The target is a phosphohistidine phosphatase from Gallibacterium, or possibly one domain of it.

Target sequence: MHIFIMRHGEAAFYAASDRERPLTARGQEQAQQQGEWLQQQGWQPDFMLVSPYLRAQQTYQQVCKALNIAENGENWDNLTPYGNAYLVADYLDTLAKDGIKNVLLISHLPLVDDIVQALGVTQAIAFHTATLVEINYTNGKGTLLQIKQPDI

Starting minibinder sequence: QESLEEELKEFEKYVKDRIEFLKERGLYDAAEELKEMFESVMIQIKQNIGDERAVYQIMDDFVYYAGYFVFKILKEYGSEEDLEEFLKQ

Predicted starting complex, target first:
């Protein structure tokens, strides 16, 4: 199974709550450019999992727009910053058994680090805003394929 | 889009509200540690004030450190109600 793990784009602080912090203009551009990069790779998700937080939702919307796909991903509370990476790995194992090939996850620090580690990847990864991390996850073992940092 | 100055005021408010959240629940050692982390990050922000992208990156990174610190403290030493109230933020 091929997995892209994405941290949300740069977010503003002027908001009613943390969960309602929107992307900045740069954050929107980061998400758009990372989605365009995925398009250029010829990569399409079969399944998408997204944090319900506004900044993750807006990142997701930009990626879907760039890929020219419907916003039919699942919102999952366990992808919020305080989610359980063990439960995320278990769900990914279920998706693999169901024959899902390409998964996009959009979440936050520190959880994206914990998910990478739960998949068996031990390399230190710098998750900047909108960073994409590509993992091959086969037979419960993860291999880091690449890290795509935003150019902005 | 708000100016960087307005964004910094909201960031400071975010952190101070978390410090106060801990104090209100009698978690004074944790509140002091978070305050020290905040003082350190404000020095780093001032050193980078001419680079708006760097300032946003420092603020975004600190929010996850601060939020996770508060979450761990509440999970270990707080009540279920304290943790639930924090997670609504």
């Amino acid at each position: 199974m091929h997995i892209f793990i994405m941290r949300h784009g740069e977010a503003a602080f002027y908001a009613a709550s943390d969960r309602e912090r929107p992307l900045t203009a740069r954050g929107q551009e980061q998400a758009q450019q990372q989605g365009e990069w995925l398009q250029q790779q010829g990569w399409q998700p079969d399944f998408m999992l997204v944090s319900p937080y506004l900044r993750a939702q807006q990142t997701y919307q930009q990626v879907c727009k760039a890929l020219n796909i419907a916003e039919n991903g699942e919102n999952w509370d366990n992808l919020t910053p305080y989610g359980n990476a063990y439960l995320v790995a278990d769900y990914l194992d279920t998706l693999a058994k169901d024959g899902i090939k390409n998964v996009l996850l959009i979440s936050h620090l520190p959880l994206v680090d914990d998910i990478v580690q739960a998949l068996g990847v031990t390399q230190a990864i710098a998750f900047h805003t909108a960073t994409l991390v590509e993992i091959n996850y086969t037979n419960g073992k993860g291999t880091l394929l690449q890290i795509k940092q935003p150019d902005i | 889009q708000e100016s960087l100055e307005e964004e910094l005021k909201e960031f400071e408010k975010y952190v101070k509200d978390r410090i106060e959240f801990l104090k209100e629940r009698g978690l004074y050692d944790a509140a002091e540690e978070l305050k020290e982390m905040f003082e350190s990050v404000m020095i780093q922000i001032k050193q980078n004030i001419g680079d708006e992208r760097a300032v946003y990156q420092i603020m975004d990174d600190f929010v996850y450190y601060a939020g996770y610190f508060v979450f761990k403290i509440l999970k270990e030493y707080g009540s279920e109600e304290d943790l639930e109230e924090f997670l609504k933020q």

All structures and binding outcomes here come from computation, and none has been measured.

## Trial 1: Position 10

What does Glu10→Asp do in the binder's first helix?

Result: It is predicted to be harmful, so the baseline, meaning the best design so far, stays the same. The shorter acid still touches target Phe13 and Tyr14. However, binder Glu7 loses its contact with the former and its hydrogen bond to the latter's backbone, suggesting that shortening one side chain can unsettle its neighbors.

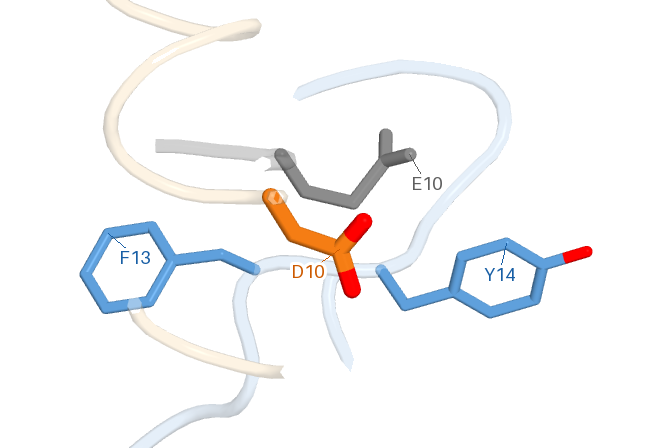
Glu10→Asp beside target Phe13 and Tyr14, with the old side chain gray, the new one orange and target residues blue. Each close-up shows one of several predicted models, with close polar atoms joined by dashes; only those that persist from model to model count as bonds in the text.

## Trial 2: Position 67

How does Gly67→Lys fare in the third helix?

Result: The replacement is predicted to be severely damaging. Glycine only grazes target Tyr82, and with lysine the binder has no reliable placement. A long, charged side chain probably finds no room here.

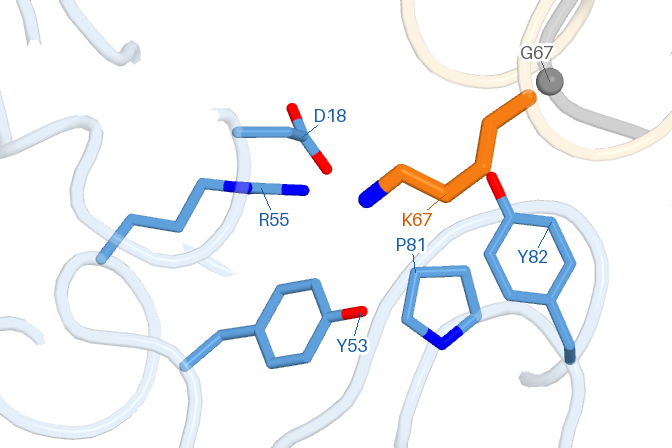
Gly67→Lys overlaid on the earlier pose, near target Tyr53, Pro81 and Tyr82.

## Trial 3: Positions 56, 61 and 89

What follows from Tyr56→Leu + Asp61→Leu in the third helix + Gln89→Arg at the C-terminus?

Result: The set is predicted to be harmful. Binder Tyr56 rests against target Glu10 and Thr24, whereas leucine only brushes target Glu10 and Phe13. Uncharged Leu61 cannot keep the salt bridge to target Arg7, which binder Asp60 takes over. Arg89 keeps a backbone hydrogen bond to target Asp18 but not Arg19. The blame cannot be assigned to one replacement.

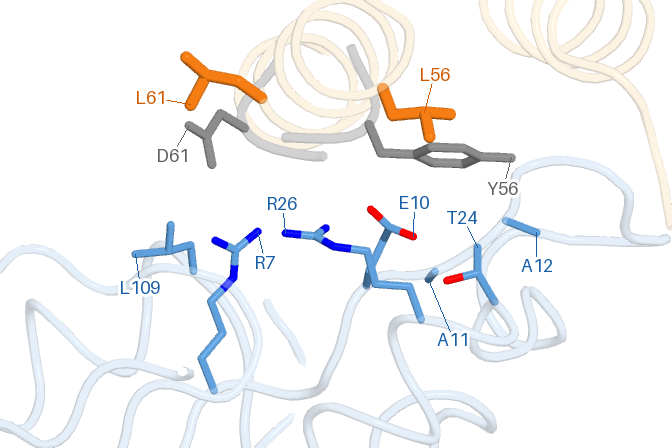
Tyr56→Leu + Asp61→Leu, with target residues including Arg7, Glu10 and Thr24.

## Trial 4: Positions 7, 14 and 87

What happens with Glu7→Asn + Tyr14→Ala in the first helix + Leu87→Ile in the fourth?

Result: Together they are predicted to be very damaging. Asn7 still touches target Phe13 but lacks glutamate's hydrogen bonds to the backbone of target Phe13 and Tyr14. Ala14 gives up the tyrosine's contact with target Asp18, and Ile87 only skims target Tyr82. New polar contacts elsewhere apparently fail to compensate.

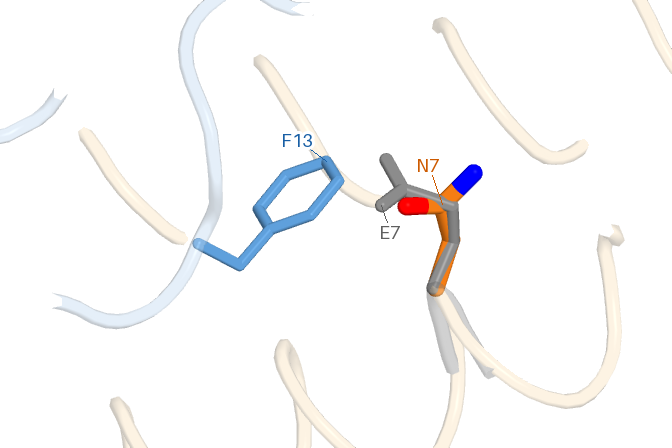
Glu7→Asn beside target Phe13, with the old binder overlaid on the new pose.

## Trial 5: Position 67

What is the effect of Gly67→Phe in the third helix?

Result: This is predicted to be highly harmful. A ring might seem a good partner for target Tyr82, but no dependable complex emerges. Since charged and aromatic side chains both fare badly, bulk is the likely problem.

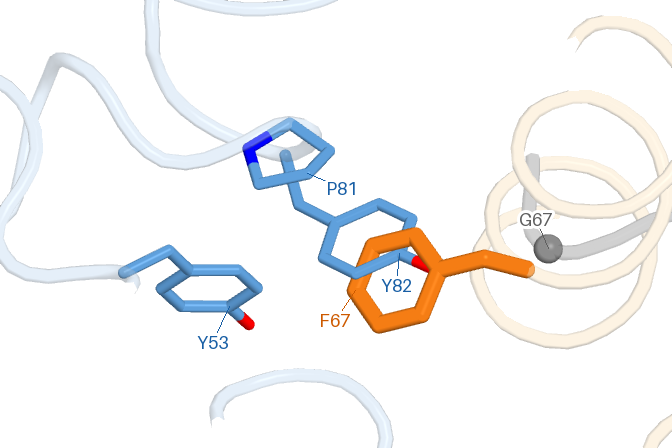
Gly67→Phe overlaid on the earlier pose, near target Tyr53, Pro81 and Tyr82.

## Trial 6: Positions 11, 52 and 86

How does the binder respond to Phe11→Ala + Glu52→Leu + Phe86→Tyr, in its first, third and fourth helices?

Result: The combination is predicted to be severely damaging. In the baseline, these positions respectively touch target Phe13, form a salt bridge with target Arg26 and lean on target Tyr82. The variant's placement is too uncertain to show which change matters.

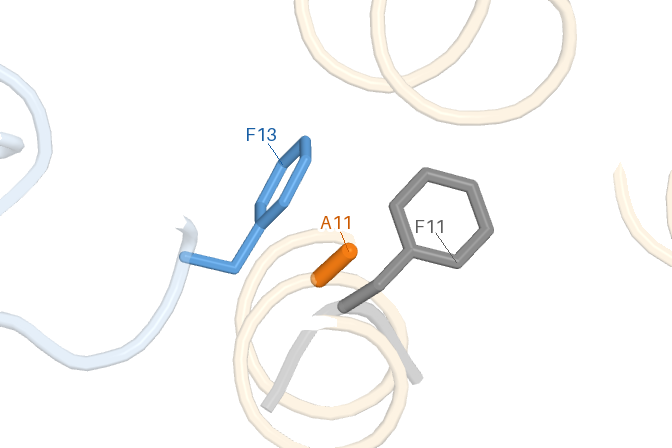
Phe11→Ala overlaid on the earlier pose, beside target Phe13.

## Trial 7: Positions 2, 6 and 52

What comes of Glu2→Asp + Glu6→Lys near the N-terminus + Glu52→Leu in the third helix?

Result: These are predicted to be very harmful, leaving no trustworthy pose. In the baseline, Glu2 touches target Tyr14, Glu6 has no lasting partner and Glu52 pairs with target Arg26. Leucine cannot make that salt bridge, but its effect is not isolated.

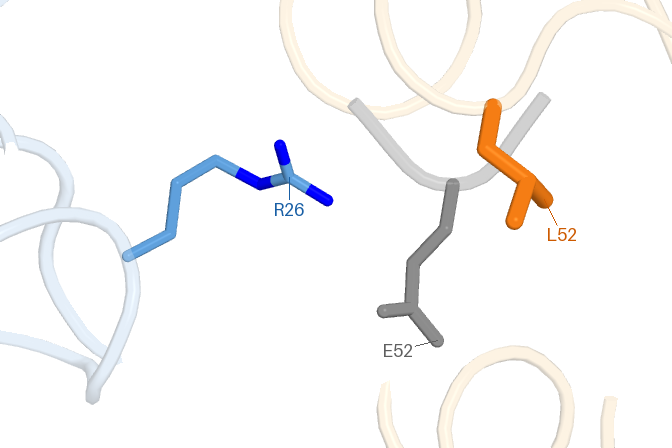
Glu52→Leu beside target Arg26.

## Trial 8: Position 63

What does Val63→Asn do in the third helix?

Result: It is predicted to be tolerated, with no real gain, and is not kept. Asparagine preserves valine's contact with target Phe13 and adds a hydrogen bond to target Asp18, while binder Asp60 loses its bond to the backbone of target Ala11. These changes may offset each other.

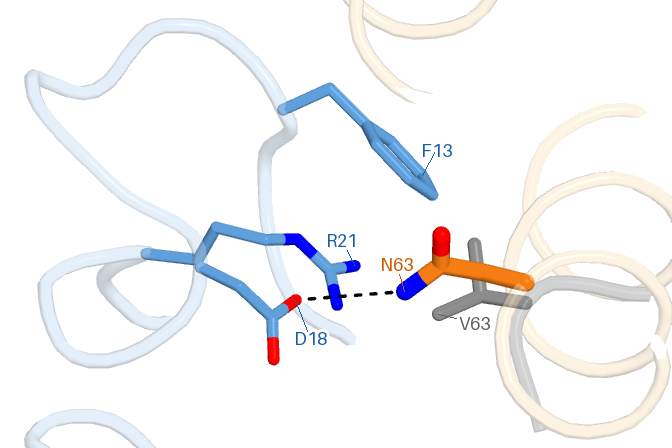
Val63→Asn with target Phe13, Asp18 and Arg21.

## Trial 9: Position 11

How does Phe11→Gln fare in the first helix?

Result: On its own, it is predicted to be severely damaging. The original ring lies against target Phe13, and with polar glutamine the binder cannot be placed convincingly. The ring may secure that contact, support the binder's fold, or both.

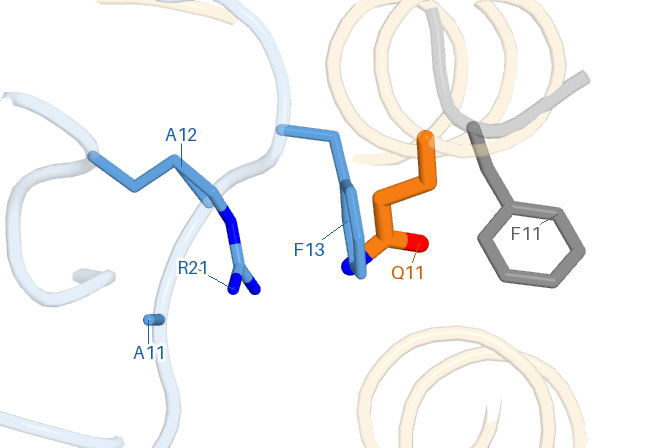
Phe11→Gln overlaid on the earlier pose, near target Ala11, Ala12, Phe13 and Arg21.

## Trial 10: Position 89

What follows from Gln89→His at the C-terminus?

Result: Histidine is predicted to be harmful. The backbone hydrogen bond to target Asp18 survives, while the one to target Arg19 disappears. These bonds do not involve the side chain, so they say little about why histidine does worse.

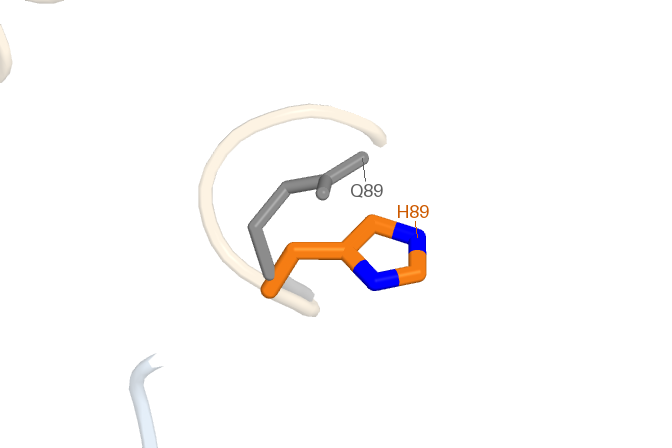
Gln89→His, with no target residue close enough to be drawn.

## Trial 11: Position 7

What is the effect of Glu7→Tyr in the first helix?

Result: The replacement is predicted to be damaging. Tyrosine touches target Glu10 and Phe13 but loses glutamate's hydrogen bonds to the target backbone. The binder shifts, and its Gln1 leaves target Thr24. Asparagine also loses those bonds, suggesting that glutamate's reach and charge suit this loop's backbone.

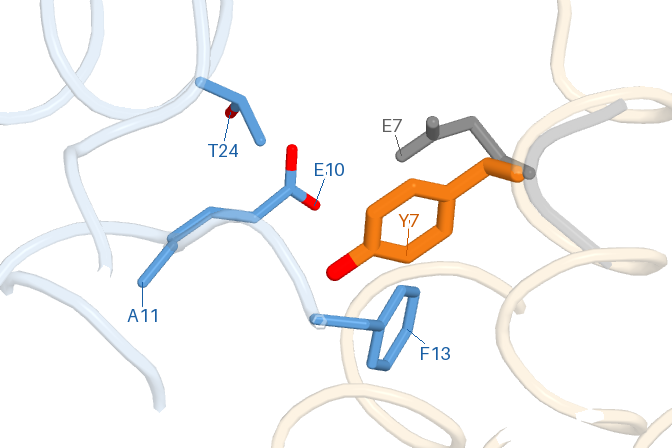
Glu7→Tyr with target Glu10, Ala11, Phe13 and Thr24, the old binder overlaid on the new pose.

## Trial 12: Position 89

What follows from Gln89→Leu at the C-terminus?

Result: Leucine is predicted to be helpful, and this variant becomes the baseline. Like histidine, it keeps the backbone hydrogen bond to target Asp18 and loses the one to Arg19. The contacts therefore do not explain the gain.

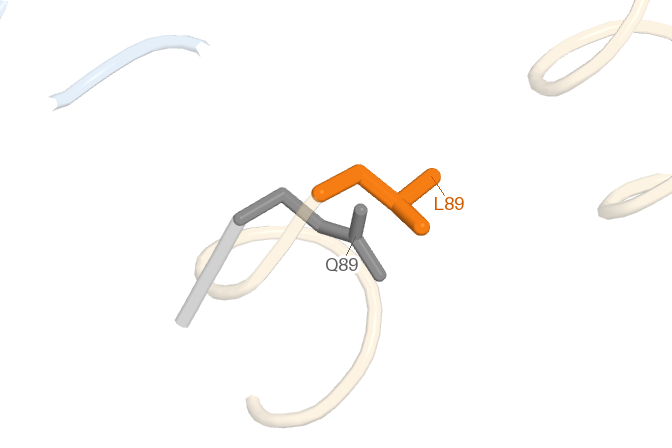
Gln89→Leu, with no target residue close enough to be drawn.

## Trial 13: Positions 10, 11 and 68

What happens with Glu10→Asp + Phe11→Met in the first helix + Tyr68→Ile in the third?

Result: The set is predicted to be highly damaging. Asp10 and Met11 retain their predecessors' partners, and Ile68 touches target Tyr82 as well as Pro110. Yet binder Glu7 loosens its hold on target Phe13 and Tyr14, as with Asp10 alone. Losing the aromatic rings may add to the cost.

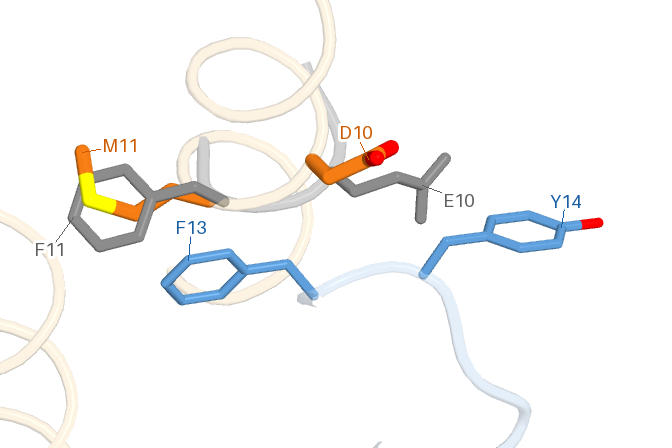
Glu10→Asp + Phe11→Met beside target Phe13 and Tyr14.

## Trial 14: Positions 1, 14 and 56

How do Gln1→Glu at the N-terminus + Tyr14→Arg in the first helix + Tyr56→Ser in the third fare?

Result: They are predicted to be very harmful. Glu1 lets go of target Thr24, and small Ser56 leaves it too, only grazing target Glu10. Arg14 trades the tyrosine's packing and its hydrogen bond to target Asp18 for bonds to the backbone of target Phe13 and Ala15. Lost packing is a plausible shared cause.

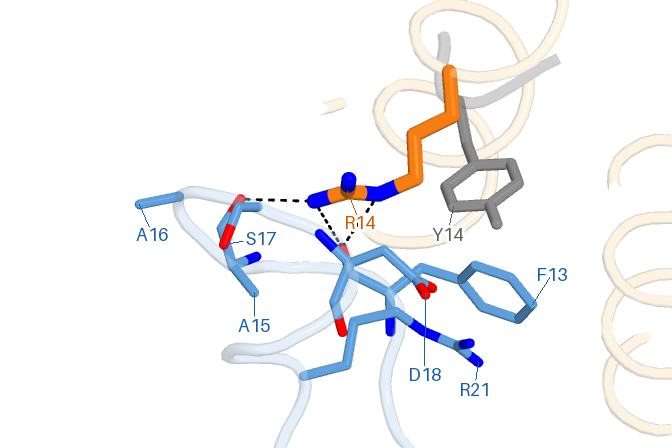
Tyr14→Arg, with target residues including Phe13, Ala15 and Asp18.

## Trial 15: Positions 10, 29 and 63

What comes of Glu10→Gln + Asp29→Lys + Val63→Ala, in the first, second and third helices?

Result: The combination is predicted to be advantageous, and all three join the baseline. Gln10 still touches target Phe13 and Tyr14 and, unlike aspartate, keeps glutamate's length. Ala63 stays against target Phe13, while position 29 has no lasting target partner before or after. The contacts do not reveal which replacement helps.

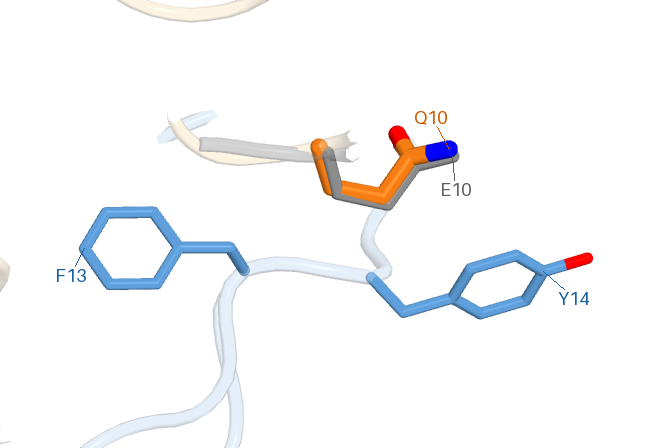
Glu10→Gln beside target Phe13 and Tyr14.

## Trial 16: Positions 1, 11 and 86

How does the binder respond to Gln1→Leu at the N-terminus + Phe11→Met in the first helix + Phe86→Asn in the fourth?

Result: This set is predicted to be severely harmful. Leu1 touches target Thr24 but loses glutamine's hydrogen bond to the backbone of target Ala25. Met11 stays beside target Phe13, while small, polar Asn86 drops the contact with target Tyr82. Any of these changes could contribute.

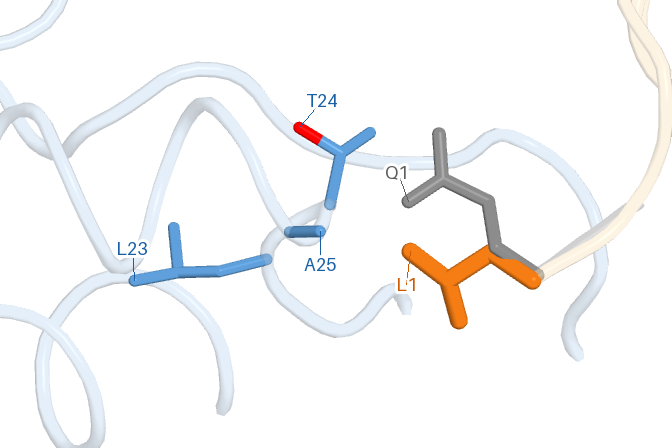
Gln1→Leu with target Leu23, Thr24 and Ala25.

## Trial 17: Positions 53, 59 and 86

What happens with Arg53→His + Met59→Leu in the third helix + Phe86→Tyr in the fourth?

Result: Together they are predicted to be damaging. The shorter His53 forms a hydrogen bond with target Arg26 but loses arginine's bonds to the backbone of target Asp151 and Ile152. Leu59 still meets target Phe13, and Tyr86 only brushes target Tyr82. Reduced reach and looser packing may both matter.

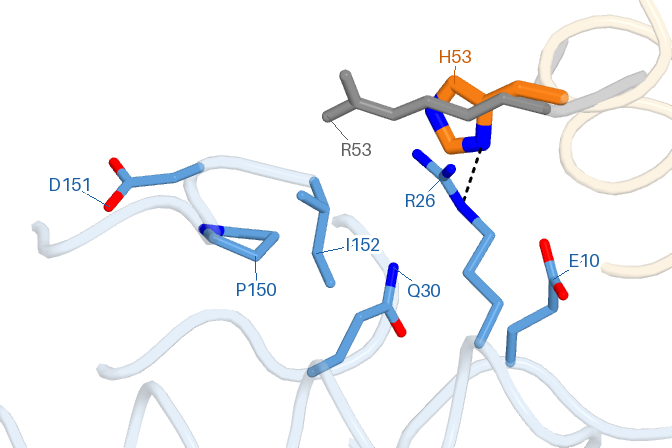
Arg53→His, with target residues including Arg26, Asp151 and Ile152.

## Trial 18: Position 64

What does Tyr64→Val do in the third helix?

Result: Valine is predicted to be advantageous and enters the baseline. It keeps the contact with target Leu109 and gives up Pro110. Binder Asp60 gains a salt bridge to target Arg7, and the backbone of binder Gly67 forms a hydrogen bond with target Tyr82. The smaller side chain may let the helix sit closer. The gain comes despite losing the salt bridge from binder Glu52 to target Arg26, which also has like-charged binder Arg53 nearby.

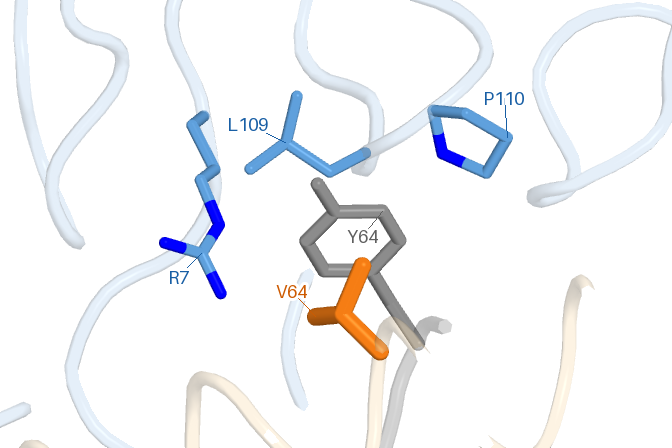
Tyr64→Val with target Arg7, Leu109 and Pro110.

## The resulting design

The best design carries Glu10→Gln + Asp29→Lys + Val63→Ala + Tyr64→Val + Gln89→Leu. It is predicted to be far better than the start, with a confidently modelled interface.

Final sequence: QESLEEELKQFEKYVKDRIEFLKERGLYKAAEELKEMFESVMIQIKQNIGDERAVYQIMDDFAVYAGYFVFKILKEYGSEEDLEEFLKL

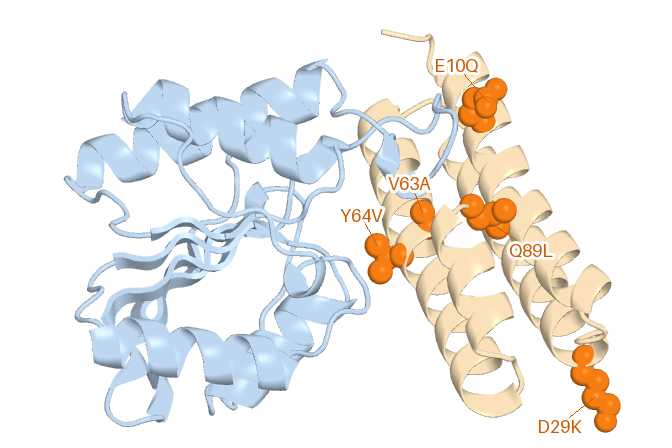
The final complex, with the target pale blue, the binder pale orange and side chains that differ from the start as orange spheres.

## What this target wants

Around target Phe13 and Tyr14, the predictions favor binder Glu7 for backbone hydrogen bonds, aromatic Phe11, and glutamate or glutamine rather than aspartate at position 10. Binder Tyr14, Met59 and Ala63 complete this patch, and position 63 also accepts valine or asparagine.

Near target Leu109, Pro110 and Tyr82, they favor compact valine at binder position 64 and glycine at 67, flanked by Tyr68, Phe71, Phe86 and Leu87. Elsewhere, binder Asp60 supplies an acid for target Arg7, and Gln1 and Tyr56 cover target Thr24. Leucine is preferred at binder position 89, for unclear reasons, and the salt bridge to target Arg26 appears dispensable.

The predictions argue most clearly against bulk at binder position 67 and against replacing Phe11 or Glu7. They also disfavor changing binder Gln1, Tyr14, Arg53, Tyr56 or Phe86, though that evidence comes only from combined replacements.